# Nanobody mutations at the interface with an NTF2-related export protein

The target is the NTF2-related export protein from Tieghemiomyces parasiticus.

Target sequence: MANVPPLAAVAERDARAFVDLYYQTADTDPAALHRFYTDTSLIVANGHGYQGFAQYYTQALQPLATSSHEVQGFDAQPLAAWNAPLPASAPCNVLVQVSGVVQYGSTVESRPFTHSFLLTPNPTTPGTLYISNASFRLV

Starting nanobody, numbered sequentially rather than by an antibody scheme: QVQLVESGGGLVRTGGSLRLSCAASGSGSNFLWFKWYRQAPGLQREWIATILSNVLKYYASSVEGRFTGSRENEETVYLYLNNLEPEDTAVYYCEVYDANSKKFYWGQGTQVTVSS

Structure prediction before any mutation:
């Protein structure tokens, strides 16, 4: 096994904050999720594709009853070759994968979900990351 | 117990700049993100920035390009206010989320006044 530095630990701390904030936002004010995306983000939810958050929100999120997400686990990894140095301050693509359960409205039924995010350097705001791609699936 | 203190406000001319600080403290804490809000007299509190790290930062459209956040460490964030206008006059508040207590904490705010 290669001696990869603990970059995954650094990415996981940021990913923990991102995941908790994302679902707290989703459960309380889903319109505010736009803050994580750009107009160029590509989103797939339950097999349907959306270009940009505005389309995703109006067509997929807004019709849903209020959600309550419970994250059961997540992993984050920077997308880089194991043998390439990664400067500590330089942003790189980060893959975040989440699993858990979600309830909608007043129903007691929890549904398993998986959710993948690609966090990518924002070309218009250097040094920051945004969701360039996301895939949500109710299982 | 978590304490959170904002500082750095003051009186500045239009076009001027300020740096606001937000310092959180408390044993056994795990501060995941900070948010900045502002409230002008007679208006509702407005979210202006969220800072998770130096690469995960988000801004309201009203301040994007003019305000920049940074995270110095686990307990301290800054908000750099540039090209200030009189409409930026408000009390600026910081909020922190502590993952260990699962609670939000707020400070007393710091006044920013922009004169013409």
């Amino acid at each position: 096994m290669a001696n990869v530095p603990p970059l995954a630990a650094v990415a996981e701390r940021d990913a923990r904050a991102f995941v908790d904030l994302y679902y707290q936002t989703a459960d309380t004010d889903p319109a505010a999720l736009h803050r994580f995306y750009t107009d160029t983000s590509l989103i797939v939810a339950n097999g349907h594709g959306y270009q940009g958050f505005a389309q995703y929100y109006t067509q997929a999120l807004q019709p849903l009853a209020t959600s309550s997400h419970e994250v059961q686990g997540f992993d984050a990894q920077p997308l880089a070759a194991w043998n390439a140095p990664l400067p500590a301050s330089a942003p790189c693509n980060v893959l975040v994968q989440v699993s858990g359960v979600v309830q909608y409205g007043s129903t007691v039924e929890s549904r398993p979900f998986t959710h993948s995010f690609l966090l990518t350097p924002n070309p218009t705001t250097p040094g920051t990351l945004y969701i360039s791609n996301a895939s949500f699936r109710l299982v | 117990q978590v304490q959170l203190v904002e500082s750095g406000g003051g009186l500045v001319r239009t076009g001027g700049s300020l740096r606001l600080s937000c310092a959180a403290s408390g044993s056994g804490s795990n501060f995941l993100w900070f948010k900045w809000y502002r409230q002008a007299p007679g208006l509702q509190r407005e979210w202006i920035a969220t800072i998770l790290s130096n690469v995960l930062k988000y801004y309201a459209s009203s301040v994007e390009g003019r305000f920049t956040g940074s995270r110095e460490n686990e307990e301290t964030v800054y908000l750099y206010l540039n090209n200030l206008e009189p409409e930026d006059t408000a009390v600026y508040y910081c909020e922190v989320y502590d993952a260990n207590s699962k609670k939000f904490y707020w400070g007393q705010g710091t006044q920013v006044t922009v004169s013409s």

All structures and binding outcomes described here are computed predictions, not experimental measurements.

## CDR2 and the neighboring CDR1

Round 1 introduces Ser53Asp in the nanobody's CDR2, and the variant scores far below the starting design, which stays as the template (the best design so far). Ser53 forms a hydrogen bond with Asp14 in a target helix, whereas the variant cannot be placed reliably on the target. Replacing a hydroxyl with a carboxylate probably turns that bond into repulsion between negative charges.

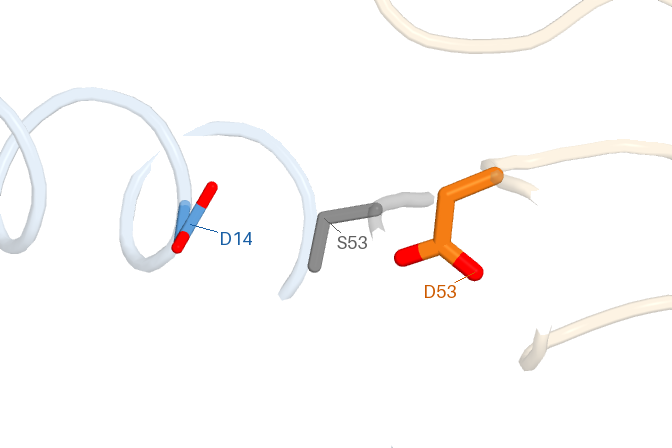
Ser53Asp beside target Asp14, with the old side chain in gray, the new one in orange and the target in blue. In every panel, a dashed line is a polar contact in that particular model; the description keeps to bonds found in a majority of the models.

Round 2 combines Trp33Asn in CDR1 with Leu52Ala and Ser53Gly in CDR2, and underperforms severely in silico. In the template, Trp33 lies against target Asp20, Leu21 and Gln24, while Leu52 covers Ala17, Phe18 and Leu21. The variant has no dependable binding geometry. Smaller side chains plausibly leave this largely hydrophobic patch uncovered and forfeit the bond to Asp14, though their effects cannot be separated.

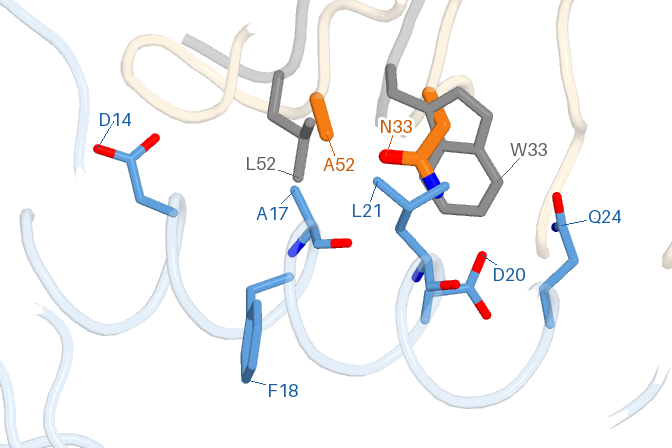
Trp33Asn and Leu52Ala with target Asp14, Ala17, Phe18, Asp20, Leu21 and Gln24.

Val55His, the CDR2 mutation of round 3, is greatly inferior by the score. Val55 nestles against the target's loop residue Pro91 and strand residue Leu129, and also forms a backbone-to-backbone hydrogen bond with Leu129. With histidine, the complex becomes uncertain. The larger, polar ring may fit this nonpolar site poorly and push the backbones apart.

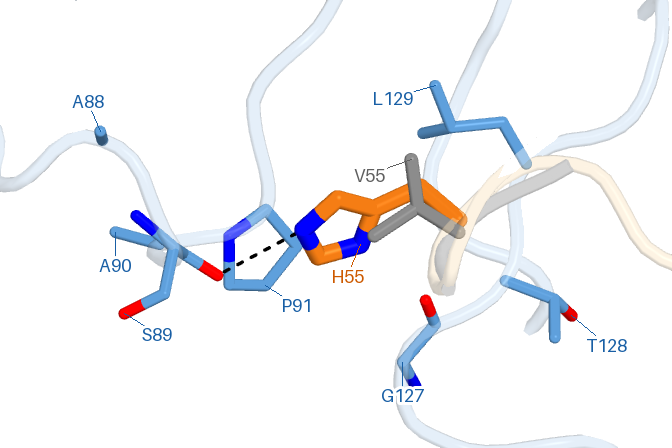
Val55His near target Pro91, Gly127, Thr128 and Leu129.

## CDR1 and CDR3 along the target helix

In round 4, Leu32Glu and Trp33Phe in CDR1, together with Phe104Tyr in CDR3, score well below the template. Leu32 normally rests on target Arg16, Ala17 and Asp20, and both Trp33 and Phe104 reach Gln24. The variant's placement is unreliable. Glutamate could pair with Arg16, but it also brings negative charge near Asp20, a possible cost that this combination does not isolate.

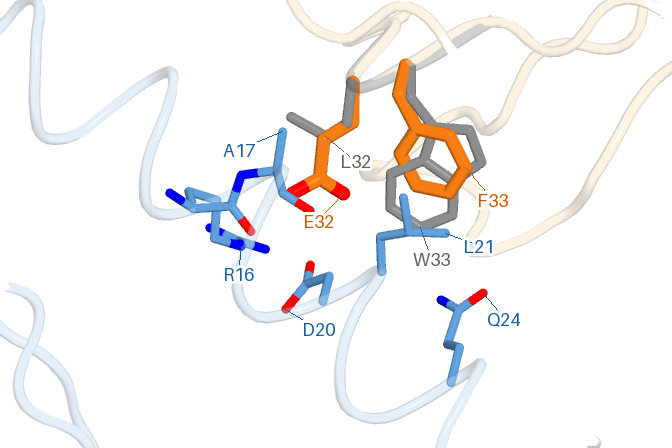
Trp33Phe and Leu32Glu, overlaid on the template's pose, with target Arg16, Ala17, Asp20, Leu21 and Gln24.

Round 5 makes Leu32Phe, Leu52Tyr and the CDR3 mutation Tyr97Asn, and underperforms by a wide margin in silico. Both leucines contact target Ala17 in the template, while Tyr97 only grazes Gln24. No trustworthy complex emerges. Aromatic rings in place of the leucines may crowd the helix, although the loss of the tyrosine could also contribute.

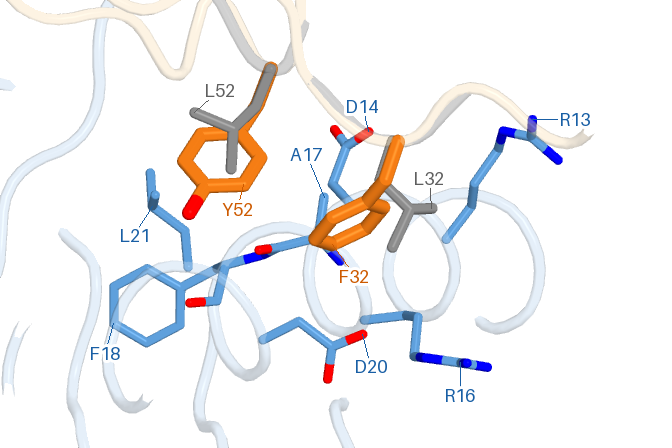
Leu32Phe and Leu52Tyr, overlaid on the template's pose, near target Arg16, Ala17, Phe18, Asp20 and Leu21.

Round 6 tests Phe104His alone, which scores above the template and is carried forward. Phenylalanine sits against target Gln24, whereas histidine makes only slight contact. In the new template, nanobody Tyr97 lies closer to Gln24 and forms a hydrogen bond with it. A smaller, polar ring may suit the glutamine amide better and leave room for the tyrosine.

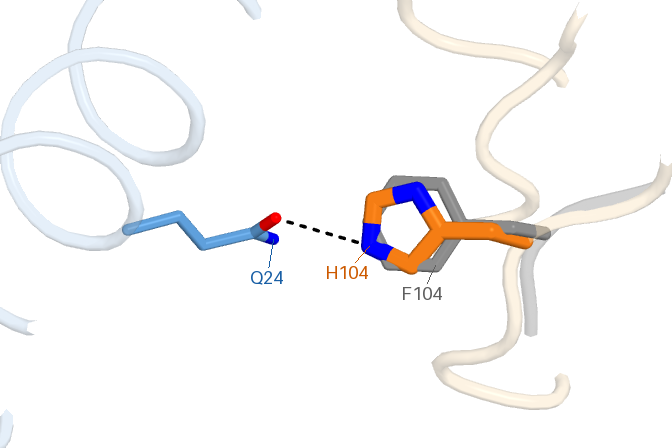
Phe104His beside target Gln24.

## CDR2 and the helical face

Ser53Leu and Tyr58Trp in CDR2, joined by Tyr97Gly, make round 7 far inferior by the score. The template's Tyr58 leans on the target's helical residues Arg35 and Phe36, while Ser53 and Tyr97 bond to Asp14 and Gln24, respectively. The variant's binding mode is unresolved. Neither leucine nor glycine can supply those side-chain hydrogen bonds, and tryptophan adds bulk, so several causes are plausible.

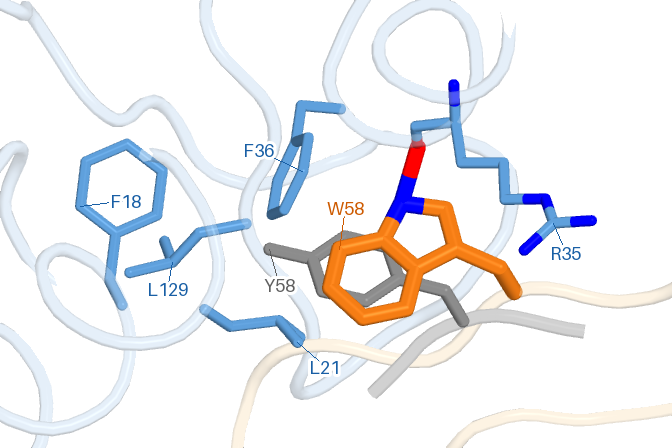
Tyr58Trp with target Phe18, Leu21, Arg35, Phe36 and Leu129.

Round 8 takes Leu32Phe on its own, and it scores far below the template. Leucine's fit against target Arg16, Ala17 and Asp20 gives way to an uncertain complex. Both residues are hydrophobic, so the likely problem is the size and rigidity of the ring. This mutation could by itself account for round 5, though that does not clear the others made there.

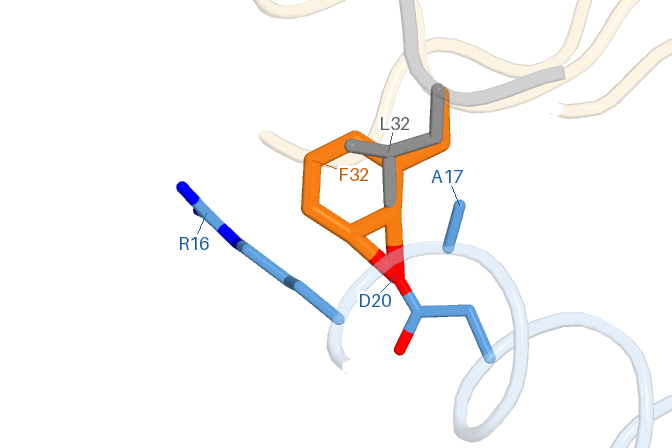
Leu32Phe facing target Arg16, Ala17 and Asp20.

With Leu52Ile, round 9 outperforms the template in silico and replaces it. Isoleucine keeps leucine's contacts with target Ala17, Phe18 and Leu21 and also reaches Asp14. Elsewhere, nanobody framework residue Glu64 gains a hydrogen bond to Thr125 in a target loop. Branching nearer the backbone appears to fit the helix better at the same side-chain volume.

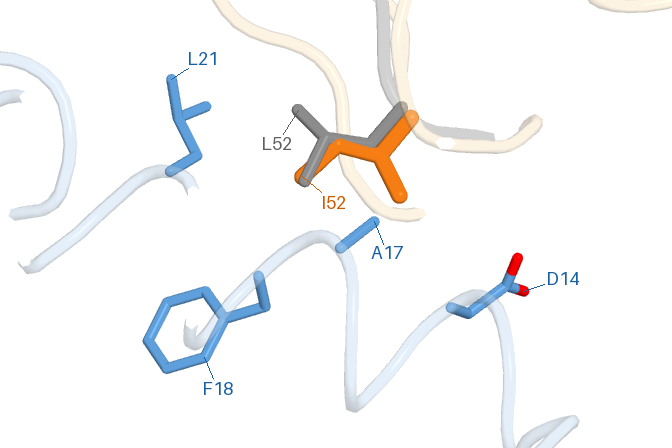
Leu52Ile against target Asp14, Ala17, Phe18 and Leu21.

Round 10 brings together Leu32Met, Leu56Phe in CDR2 and Tyr97Val, and the result is much inferior by the score. In the template, Leu56 bridges target Asp14 and Leu129, Leu32 meets the helix around Ala17, and Tyr97 bonds to Gln24. The variant lacks a credible position on the target. Phenylalanine may be too large between helix and strand, methionine changes the shape at 32, and valine cannot make the tyrosine's bond. No single cause is established.

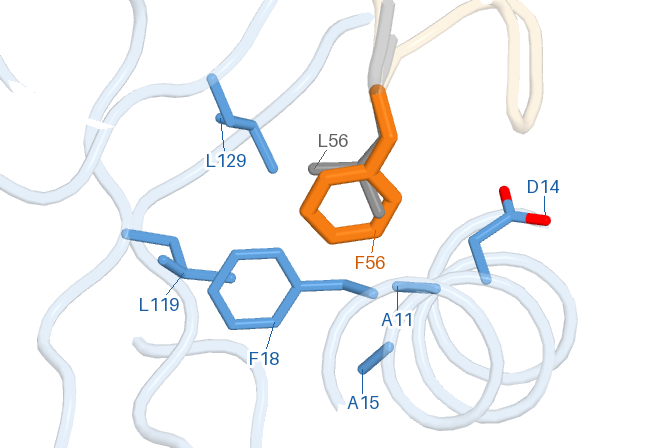
Leu56Phe among target Ala11, Asp14, Ala15, Phe18, Leu119 and Leu129.

## The CDR1 and CDR3 surroundings of Arg16 and Gln24

Leu32Ile, in round 11, underperforms heavily in silico. Isoleucine retains target Ala17 and Asp20 but loses leucine's contact with Arg16. A hydrogen bond that the current template makes from His104 to target Gln24 also disappears. The swap that helps at position 52 thus hurts here, suggesting that position 32 depends on leucine's particular shape as well as its hydrophobicity.

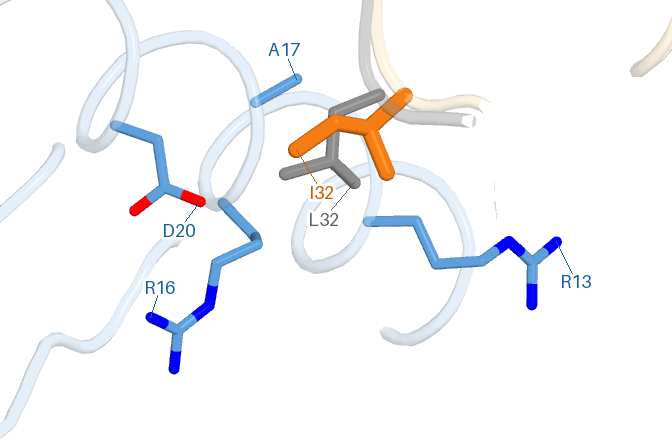
Leu32Ile with target Arg13, Arg16, Ala17 and Asp20.

Round 12 applies Leu32Glu, Trp33Tyr and Ile52Leu, and scores a long way below the template. These positions together cover the target helix from Asp14 to Gln24, with Trp33 now also touching Ala17, and the variant cannot be positioned with any certainty. Reverting position 52 undoes an earlier gain, but leucine there previously supported a complex. Suspicion therefore falls mainly on the CDR1 mutations, especially given the sensitivity of position 32.

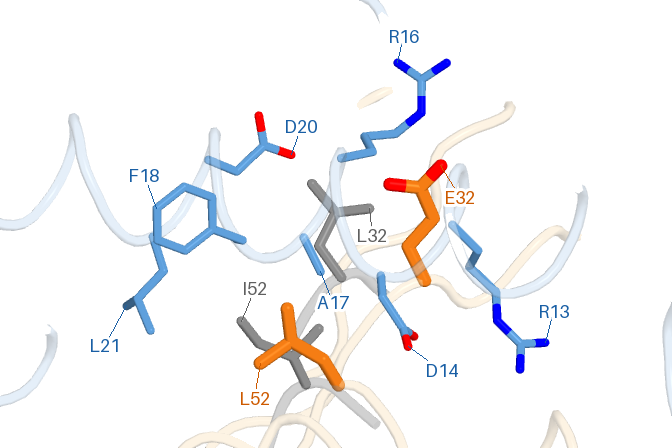
Ile52Leu and Leu32Glu near target Asp14, Arg16, Ala17, Phe18, Asp20 and Leu21.

Round 13 makes Phe31Tyr in CDR1, which scores about level with the template and is not adopted. Either ring merely brushes target Arg13. The added hydroxyl seems to find no partner at this peripheral position.

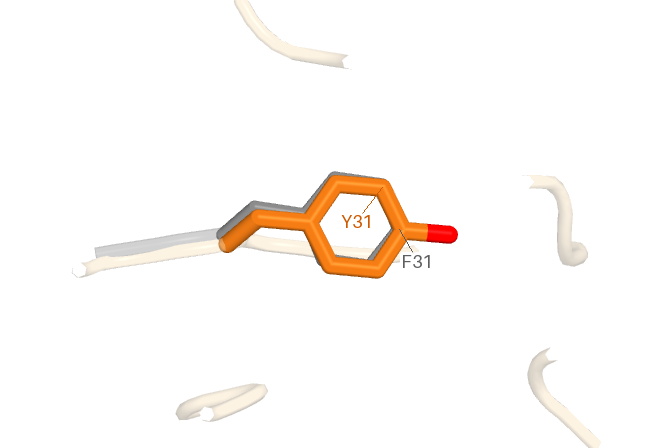
Phe31Tyr, with no target residue near enough to be drawn.

Tyr97Phe, in round 14, is inferior by the score, so the template stands. Tyrosine both contacts and hydrogen-bonds to target Gln24, while phenylalanine only skims it. Nanobody Ile52 also loses its contact with Asp14. Since the residues differ only by a hydroxyl, that group probably helps hold the ring against the glutamine.

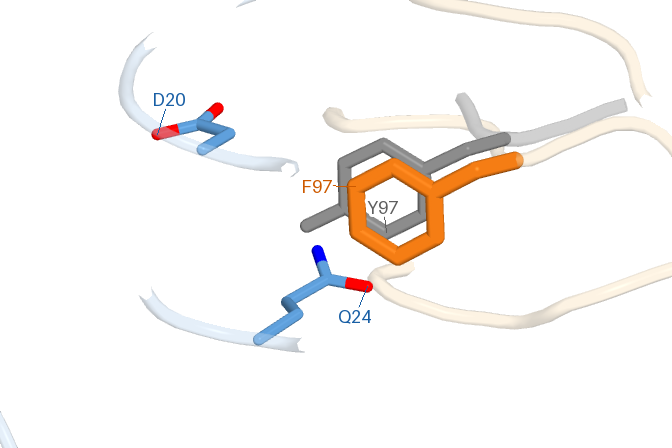
Tyr97Phe beside target Asp20 and Gln24.

Round 15 combines Trp33Phe, Asn54Glu in CDR2 and Ala99Gly in CDR3, and the variant outperforms the template in silico and is kept. Phe33 retains only Leu21 of the tryptophan's target contacts. Asn54 lightly touches target Gly127, and Glu54 stays similarly peripheral near Gly127 and Thr128. Where Ala99 just grazes target Arg16, Gly99 forms a backbone hydrogen bond to it, perhaps because glycine lets the loop bend closer.

The surrounding contacts shift too: nanobody Thr50 gains Leu21 and Tyr97 gains Asp20, while Leu32 loses Asp20 and Ile52 loses Leu21. The improvement cannot be assigned to any one mutation. It does show that Phe33, also present in round 4, is tolerated in this setting.

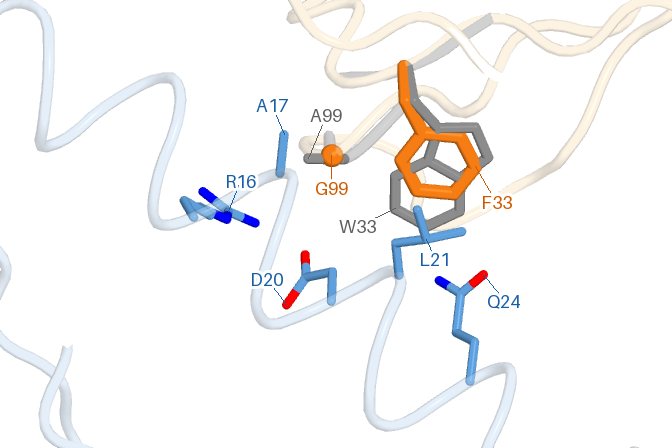
Trp33Phe and Ala99Gly with target Arg16, Ala17, Asp20, Leu21 and Gln24.

## The complete interface

The round 15 variant is the best design overall. It carries Trp33Phe, Leu52Ile, Asn54Glu, Ala99Gly and Phe104His, scores far above the starting nanobody, and has a confidently predicted interface.

Final sequence: QVQLVESGGGLVRTGGSLRLSCAASGSGSNFLFFKWYRQAPGLQREWIATIISEVLKYYASSVEGRFTGSRENEETVYLYLNNLEPEDTAVYYCEVYDGNSKKHYWGQGTQVTVSS

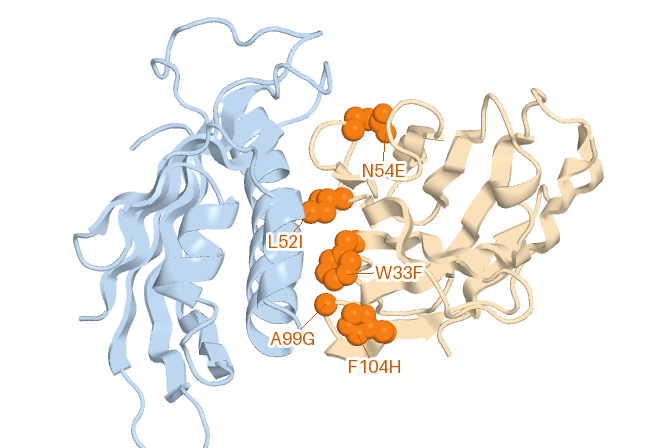
The final complex, with the target in pale blue, the nanobody in pale orange and the side chains that differ from the start as orange spheres.

The predictions favor closely fitted hydrophobic side chains along the target helix: leucine at nanobody position 32 against Arg16 and Ala17, and isoleucine at 52 against Asp14, Ala17 and Phe18. Phe33 and Thr50 cover target Leu21. Compact, nonpolar Val55 fits against Pro91 and Leu129 and bonds to the latter's backbone, with Leu56 alongside. Trp47, Lys57 and Tyr58 meet target Arg35, Thr128 and Phe36, respectively, although none is varied alone.

Around this core, the predictions favor polar partners. Target Gln24 is best served by Tyr97 and His104, with the histidine supplying the hydrogen bond in the final model. Gly99 offers its backbone to Arg16, while framework Glu74 forms a salt bridge with Arg13 and Glu64 bonds to Thr125. Small, uncharged serine remains the preferred residue at 53, near Asp14, although its initial hydrogen bond is not among the final contacts.

The clearest choices to avoid, by the same predictions, are aspartate at 53, histidine at 55, phenylalanine or isoleucine at 32, and removal of the hydroxyl at 97.